Side-chain swaps in an antibody Fv against a DUF3139 protein

The target is a DUF3139 domain-containing protein from the Bacillus cereus group: MDRDSWIKGTLITICVMLGSVSCYFIYSKGRSADAAIIESYKQEAKIKENNQVEQYKLVADKLQTQVDKVIIEDIEDYKKVISDKGMYKLTLLYDDTGRLKDIDTIEKIN

The starting antibody Fv, with each chain numbered sequentially: VH: QVQLVQSGAEVKKPGASVKVSCKASGYTRHSSIVNWVRQAPGQGLEWMGEIVFKSGTTYYDEKFQGRVTMTRDTSISTAYMELSRLRSDDTAVYYCARWFSYKGRNRLYWGQGTTVTVSS VL: DIQMTQSPSFLSASVGDRVTITCRASQSIYPRLAWYQQKPEKAPKRLINKASTLQSGVPSRFSGSGSGTEFTLTISSLQPEDFATYYCQQLISNPKTFGQGTKLEIK

This is the structural model for those sequences.
Amino acid sequence: MDRDSWIKGTLITICVMLGSVSCYFIYSKGRSADAAIIESYKQEAKIKENNQVEQYKLVADKLQTQVDKVIIEDIEDYKKVISDKGMYKLTLLYDDTGRLKDIDTIEKIN
Amino acid sequence: QVQLVQSGAEVKKPGASVKVSCKASGYTRHSSIVNWVRQAPGQGLEWMGEIVFKSGTTYYDEKFQGRVTMTRDTSISTAYMELSRLRSDDTAVYYCARWFSYKGRNRLYWGQGTTVTVSS
Amino acid sequence: DIQMTQSPSFLSASVGDRVTITCRASQSIYPRLAWYQQKPEKAPKRLINKASTLQSGVPSRFSGSGSGTEFTLTISSLQPEDFATYYCQQLISNPKTFGQGTKLEIK
Repeated sequence: MDRDSWIKGTLITICVMLGSVSCYFIYSKGRSADAAIIESYKQEAKIKENNQVEQYKLVADKLQTQVDKVIIEDIEDYKKVISDKGMYKLTLLYDDTGRLKDIDTIEKIN
Repeated sequence: QVQLVQSGAEVKKPGASVKVSCKASGYTRHSSIVNWVRQAPGQGLEWMGEIVFKSGTTYYDEKFQGRVTMTRDTSISTAYMELSRLRSDDTAVYYCARWFSYKGRNRLYWGQGTTVTVSS
Repeated sequence: DIQMTQSPSFLSASVGDRVTITCRASQSIYPRLAWYQQKPEKAPKRLINKASTLQSGVPSRFSGSGSGTEFTLTISSLQPEDFATYYCQQLISNPKTFGQGTKLEIK
């Protein structure tokens, strides 16, 4: 290897080593950010899952029936309730955290 | 168009209780969540708890558990916060903030605040 | 409980400056964070919800960003009416804790 090739080889080796260290830091930092993002999605999914279960309990209690006798369908602005007690138009109250807290309105459909 | 009007300022002695009211004026047939937040002189905001207006279900910050009671009267659209066994470090402005969630439109309204002074 | 730490606690700036306020959560809360402005002897006003959503009537010079545990409020060109104290609040779980506040004063 002549001097110029040796210098180029050395510089490439230094760039690879520095790039590897930089890639490690970027990868490690990116993994930490990815973990936080994934944890955020898990928290949102958990809240949505709990809301789905809770809405059936709230409606069944309000209509004095059982959760397995209630069907809730999403319409653009409201939810449609189909039950052994009739059909209803439903809106729900969510808190600032996005958790279901209560029935807002429930009105029988005729 | 919702406006929240709180009860007037209060001066209390240590060991007493205070009950602050928060009335929603205007048309408010929708359920809401009423938050209570306090602010000591020169200090930051401190969340105290919440009450679901229609059901009456409450959640209190642990530091106030056993001393705070949040209630409401649905017939007059009024929420209440009562703090017992008052201490000098309970001196603060007490705010109510009502959260409405309606058809994906969320609105947060604040009362004007109620100054509670606890002094010997 | 989720701890909320704001920085800086105090900020001096001139009209027209770009101002950035940081809020850190002790655990992941994205996107459930709100920003508030409070002027002396007034109730707080919500500026930003869900980390980046500008509330109705709030000037477009205000913006919010962030992910996971780190969030920023930015004022792109400071106006005289913007001198106030700013708070963040986490909205993922009860108790809905606030940051300590950042007082923004005129230089």

All structures and binding outcomes here are computed predictions, and none is measured in an experiment.

Design 1. Would swapping heavy-chain S to V at position 101 and light-chain L to N at position 91 make predicted binding weaker or stronger? Result: Weaker, most likely. In the starting design, heavy-chain S101 in CDR-H3 grazes target L92, L93, Y94 and D104, while light-chain L91 in CDR-L3 rests against target D96. The variant cannot be placed reliably, and neither swap can be blamed alone.

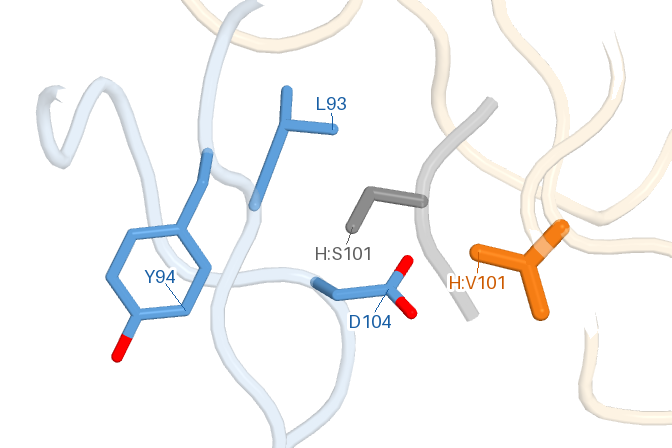
Heavy-chain S to V at position 101 is laid onto the earlier pose near target L93, Y94 and D104, with the old side chain gray, the new one orange and target residues blue. These views use one predicted model apiece and draw its polar contacts as dashes; the description keeps to bonds found in a majority of the models.

Design 2. True or false: heavy-chain S to Y at position 55 plus light-chain R to K at position 32 would boost predicted affinity. Result: False; predicted affinity goes down. Heavy-chain S55 in CDR-H2 lightly touches target D102, and light-chain R32 in CDR-L1 forms a salt bridge with target E44 and leans on T97. Lysine keeps the positive charge, but without a dependable pose, the cause of the drop is unclear.

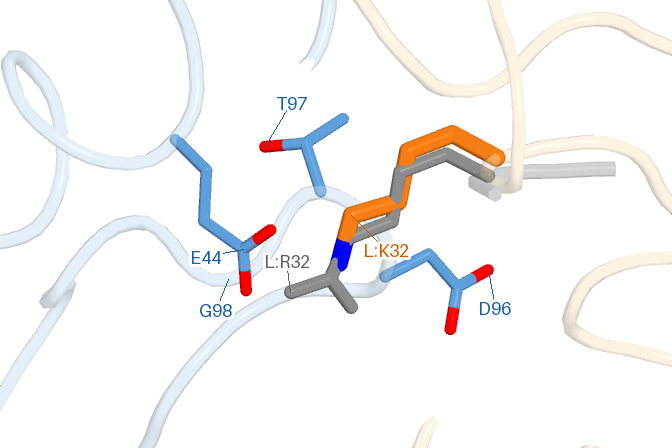
Light-chain R to K at position 32 is shown with target E44, D96, T97 and G98.

Design 3. With a budget only for predicted improvements, does heavy-chain I to F at position 33 plus S to H at position 55 qualify? Result: It doesn't; computed binding goes down. Heavy-chain I33 in CDR-H1 nestles against target L93, D95 and K101, with heavy-chain S55 near target D102. Either new ring might crowd its neighbours, but the variant's placement is too uncertain to tell.

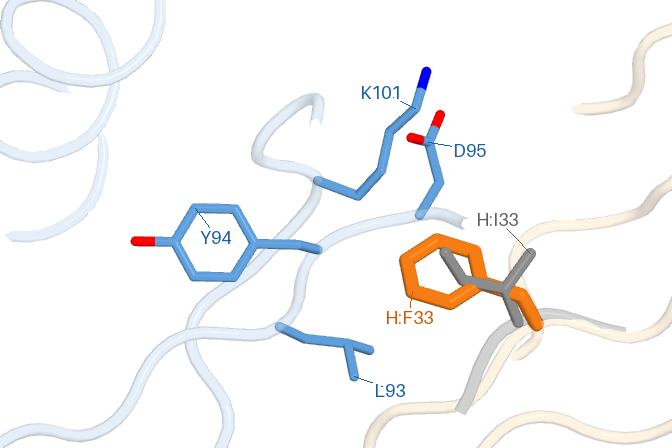
Heavy-chain I to F at position 33 is shown with target L93, Y94, D95 and K101.

Design 4. With light-chain L to F at position 91 and S to G at position 93, would you expect a stronger or weaker binder? Result: Weaker, by prediction. In CDR-L3, L91 meets target D96, and S93 skims target T97 and R99. One swap adds bulk and the other backbone flexibility, but no trustworthy pose shows which matters.

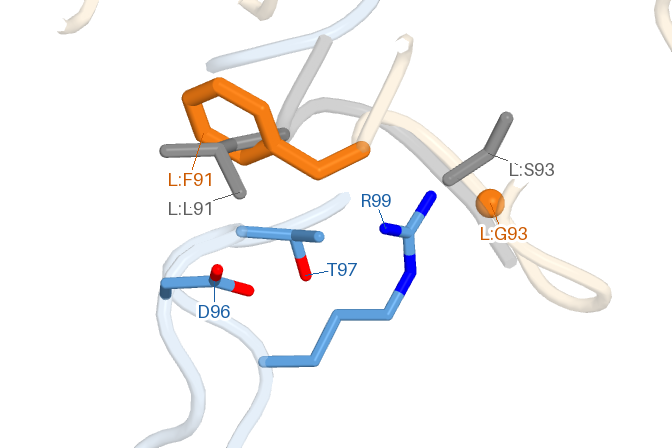
Light-chain L to F at position 91 and S to G at position 93 are shown with target D96, T97 and R99.

Design 5. What is heavy-chain W to G at position 99 likely to do to binding? Result: It is predicted to diminish it. W99 in CDR-H3 hydrogen-bonds to the backbone of target Y94 and lies against D95 and D96. Removing the side chain may leave a gap or loosen the loop, though there is no reliable pose to confirm either.

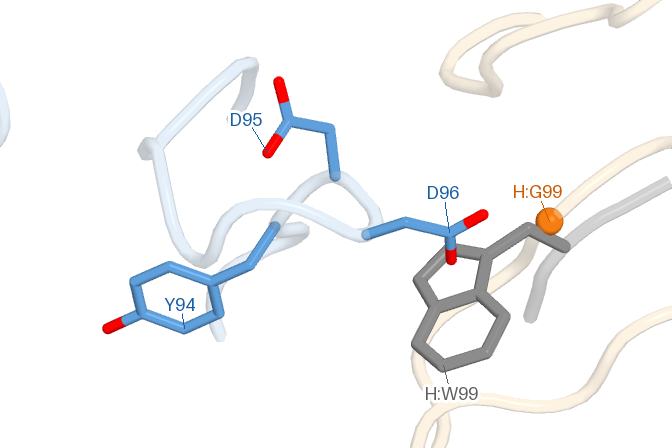
Heavy-chain W to G at position 99 is shown with target Y94, D95 and D96.

Design 6. Would heavy-chain S to K at position 31 make modelled binding weaker or stronger? Result: Weaker, most likely. S31 in CDR-H1 uses its backbone to hydrogen-bond to target D104. Lysine has the same backbone, so its long side chain may fit poorly at such close range; its own contacts remain unresolved.

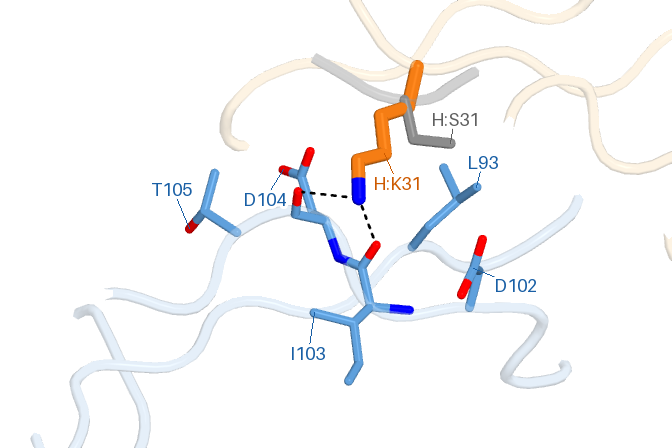
Heavy-chain S to K at position 31 is shown with target L93 and D102 through T105.

Design 7. True or false: heavy-chain S to F at position 101 would boost computed affinity. Result: False; computed affinity falls. The serine sits just within reach of target L92 through Y94. A phenyl ring might seem to suit those residues, but the variant has no clear placement, perhaps because space is short.

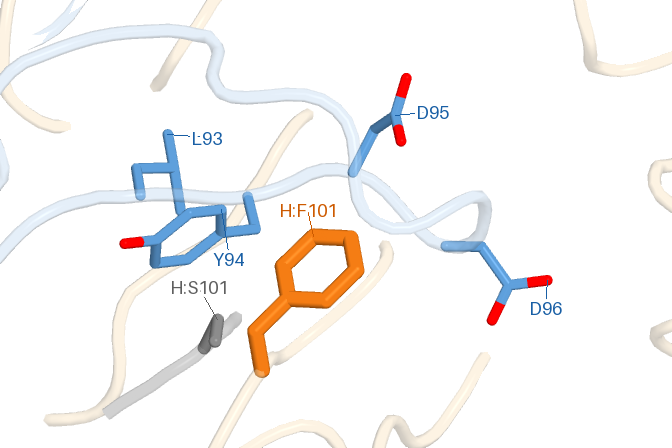
Heavy-chain S to F at position 101 is shown with target L93 through D96.

Design 8. If only predicted gains are worth making, does light-chain R to Y at position 32 qualify? Result: It qualifies; predicted binding rises greatly, and this becomes the best design so far. The salt bridge with target E44 gives way to ring packing against Q43, while contact with T97 remains. Light-chain K50 now reaches target T97, and heavy-chain E50 no longer sits near the like charge of target D95. Light-chain Y30 loses its backbone hydrogen bond to target S40, and light-chain P31 its contact with target E44. A broad ring seems to suit this spot between target helix and loop better than a flexible, charged chain.

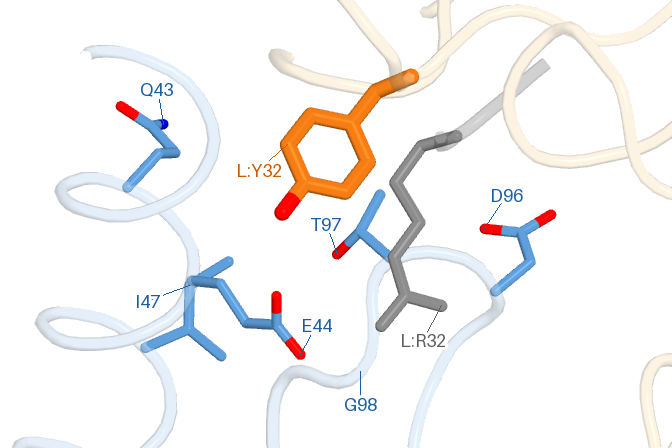
Light-chain R to Y at position 32 is shown with target Q43, E44, I47 and T97.

Design 9. With heavy-chain W to N at position 99 and S to Y at position 101, would you expect a stronger or weaker binder than design 8? Result: Much weaker, by prediction. In design 8, heavy-chain W99 engages target Y94 through D96, and heavy-chain S101 rests on target Y94. The swaps move aromatic bulk along CDR-H3, but their separate effects are unknown and no dependable pose emerges.

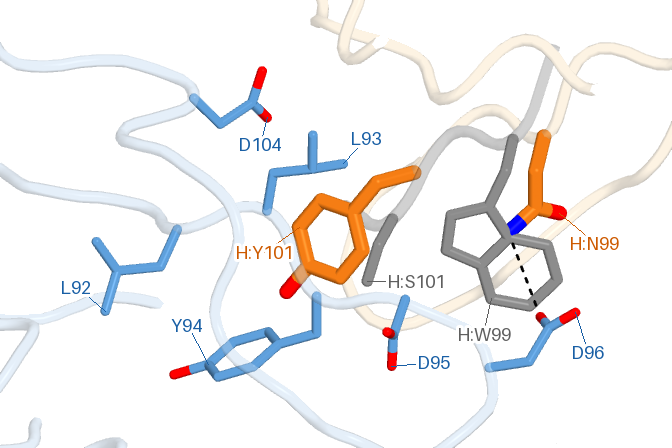
Heavy-chain W to N at position 99 and S to Y at position 101 are shown with target L92 through D96 and D104.

Design 10. What are heavy-chain S to I at position 32 and light-chain K to G at position 50 likely to do to binding? Result: They are predicted to diminish it sharply. Heavy-chain S32 in CDR-H1 brushes target L93, and light-chain K50 in CDR-L2 lies against target T97. Crowding by isoleucine or loss of the lysine's contact could be responsible, but the variant's arrangement is too uncertain to say.

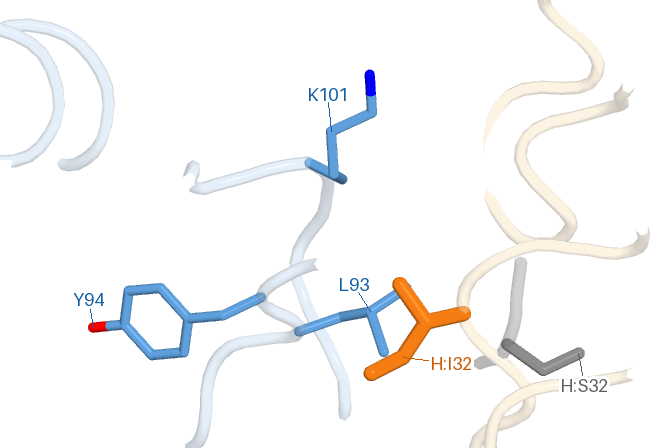
Heavy-chain S to I at position 32 is laid onto the earlier pose near target L93, Y94 and K101.

Design 11. Would heavy-chain H to K at position 30 make predicted binding weaker or stronger? Result: Weaker, most likely. H30 in CDR-H1 both hydrogen-bonds to and presses against target D104, whereas lysine hardly reaches it. Neighbouring heavy-chain R29 also loses its salt bridge with target E107. Histidine's shape and bonding geometry appear more useful here than a simple opposite charge.

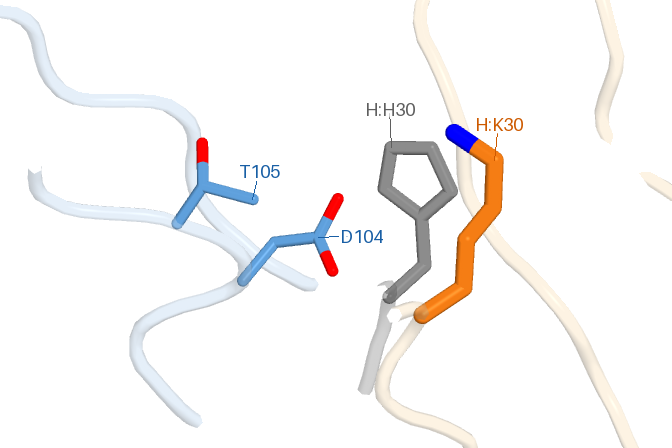
Heavy-chain H to K at position 30 is shown with target D104 and T105.

Design 12. True or false: heavy-chain S to I at position 31 would boost modelled affinity. Result: False; modelled affinity drops steeply. Serine's backbone bonds to target D104, while the isoleucine variant cannot be positioned with confidence. Both a charged and a hydrophobic replacement fare poorly, which suggests that size is the problem.

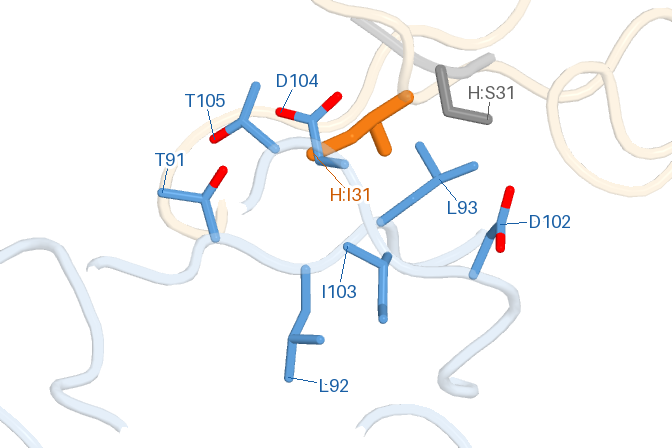
Heavy-chain S to I at position 31 is laid onto the earlier pose near target T91 through L93 and D102 through T105.

Design 13. On a budget limited to expected improvements, does heavy-chain W to I at position 99 qualify? Result: It qualifies; expected binding goes up, and the swap joins light-chain Y32 in the best design so far. Isoleucine gives up tryptophan's hydrogen bond to target Y94 and only grazes L93 and D96. However, heavy-chain N106 gains hydrogen bonds to the backbone of target Y94 and D95, and heavy-chain S101 settles against target L93. Light-chain K50 and L91 lose their packing against target T97 and D96, respectively. A medium hydrophobic side chain may let the loop approach while giving support that glycine cannot.

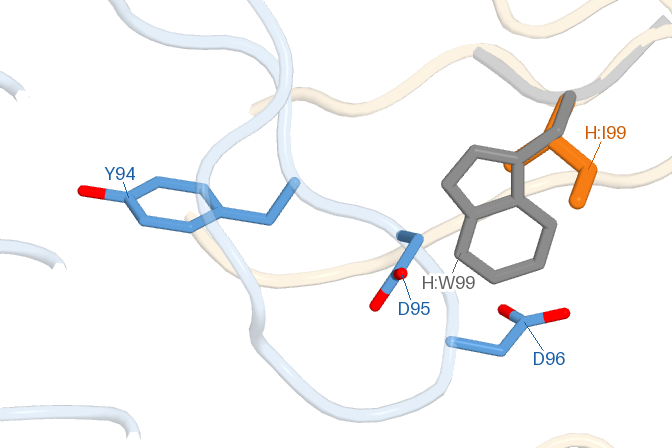
Heavy-chain W to I at position 99 is shown with target Y94, D95 and D96.

Design 14. With light-chain I to N at position 92, would you expect a stronger or weaker binder? Result: Neither; predicted binding is comparable to design 13, so the swap is not kept. I92 in CDR-L3 leans on target Q43 and bonds through its backbone to target R99. Asparagine only brushes both, so those contacts seem to matter little in this setting.

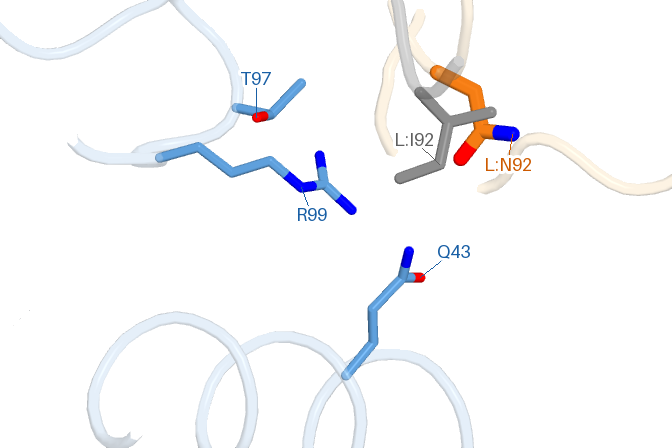
Light-chain I to N at position 92 is shown with target Q43, T97 and R99.

Design 15. What is heavy-chain N to Y at position 106 likely to do to binding? Result: It is predicted to diminish it greatly. N106 in CDR-H3 hydrogen-bonds to target D96 and the backbone of Y94 and D95; tyrosine merely rests on D96. Heavy-chain CDR-H1 also loses contacts with target D104 and E107. The light chain gains packing against target I47 and T97, but its K96 nears the like charge of target K101. The bulky ring apparently breaks a polar network and shifts the wider interface.

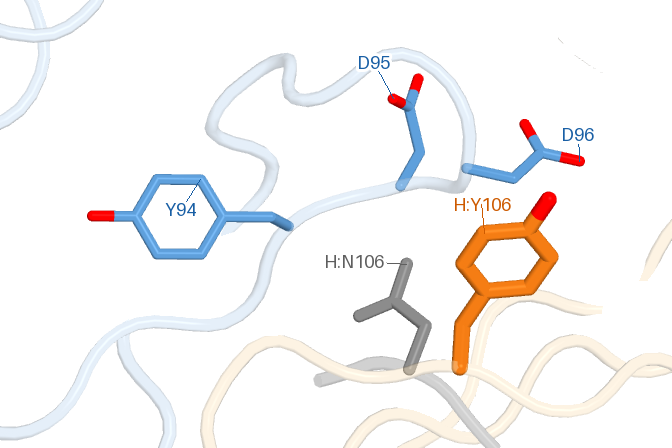
Heavy-chain N to Y at position 106 is shown with target Y94, D95 and D96.

Design 16. Would light-chain P to I at position 31 plus I to N at position 92 make computed binding weaker or stronger? Result: Stronger, most likely, and both swaps enter the best design so far. In CDR-L1, P31 only skims target S40, whereas I31 sits against target E44. Light-chain N92 gives up packing against target Q43 but keeps the backbone bond to target R99 and adds a side-chain hydrogen bond to it. Light-chain Y30 gains contact with target E39 and Q43, and heavy-chain I99 with target D96. Since N92 alone is neutral in design 14, the gain seems to need I31, by itself or together with N92.

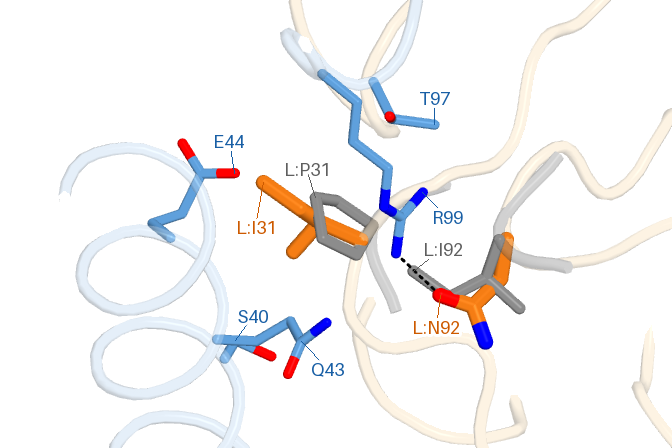
Light-chain P to I at position 31 and I to N at position 92 are shown with target S40, Q43, E44, T97 and R99.

Design 17. True or false: light-chain Y to V at position 32 would boost predicted affinity. Result: False; predicted affinity falls far below that of design 16. The tyrosine spans target Q43, E44, I47 and T97 and hydrogen-bonds to E44, while valine reaches only T97. Light-chain K50 loses its salt bridge with target E44, and heavy-chain S101 and light-chain N49 lose hydrogen bonds to the target backbone. Hydrophobicity alone seems insufficient without tyrosine's reach and hydroxyl group.

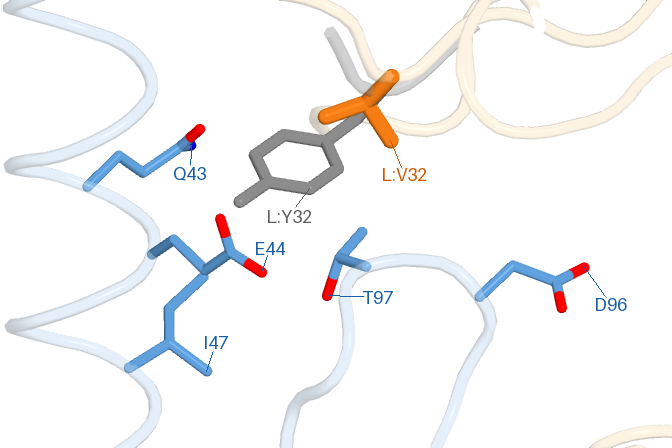
Light-chain Y to V at position 32 is shown with target Q43, E44, I47, D96 and T97.

The best overall is design 16, predicted to bind far better than the start. It carries heavy-chain W to I at position 99, and light-chain P to I at position 31, R to Y at position 32 and I to N at position 92.

Its sequence: VH: QVQLVQSGAEVKKPGASVKVSCKASGYTRHSSIVNWVRQAPGQGLEWMGEIVFKSGTTYYDEKFQGRVTMTRDTSISTAYMELSRLRSDDTAVYYCARIFSYKGRNRLYWGQGTTVTVSS VL: DIQMTQSPSFLSASVGDRVTITCRASQSIYIYLAWYQQKPEKAPKRLINKASTLQSGVPSRFSGSGSGTEFTLTISSLQPEDFATYYCQQLNSNPKTFGQGTKLEIK

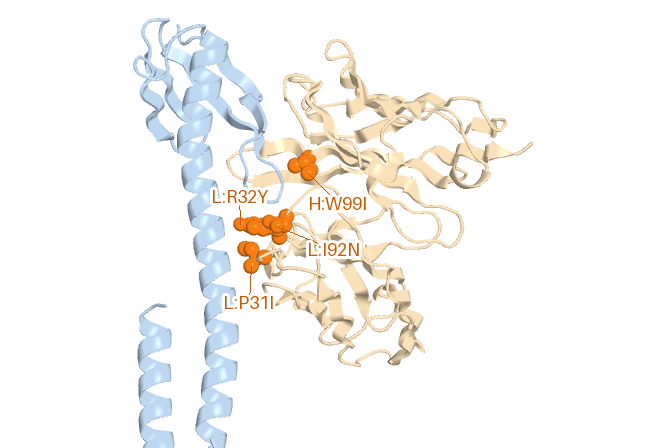
The whole final complex is shown with the target pale blue, the binder pale orange and the side chains that differ from the start as orange spheres.

What does this target want from a binder? Along the target helix from E39 to I47, the predictions favor broad packing by light-chain CDR-L1: above all tyrosine at position 32, flanked by I31 and Y30. At the target loop from D95 to R99, they favor polar partners, with light-chain R46 and N49 meeting target D96 and light-chain N92 meeting target R99.

On the heavy chain, the predictions favor a medium hydrophobic residue at position 99, a small serine at 101 and asparagine at 106, which together fit against target L93 through D96. Heavy-chain H30 and S31 hold target D104, while heavy-chain R29 and E50 pair with target E107 and K101, respectively.

The predictions argue against extra bulk at heavy-chain positions 31, 101 and 106, glycine at heavy-chain 99, lysine at heavy-chain 30 and a short side chain at light-chain 32. Although the site is rich in acidic residues, close fit and well-placed hydrogen bonds appear to do more for modelled binding than added positive charge.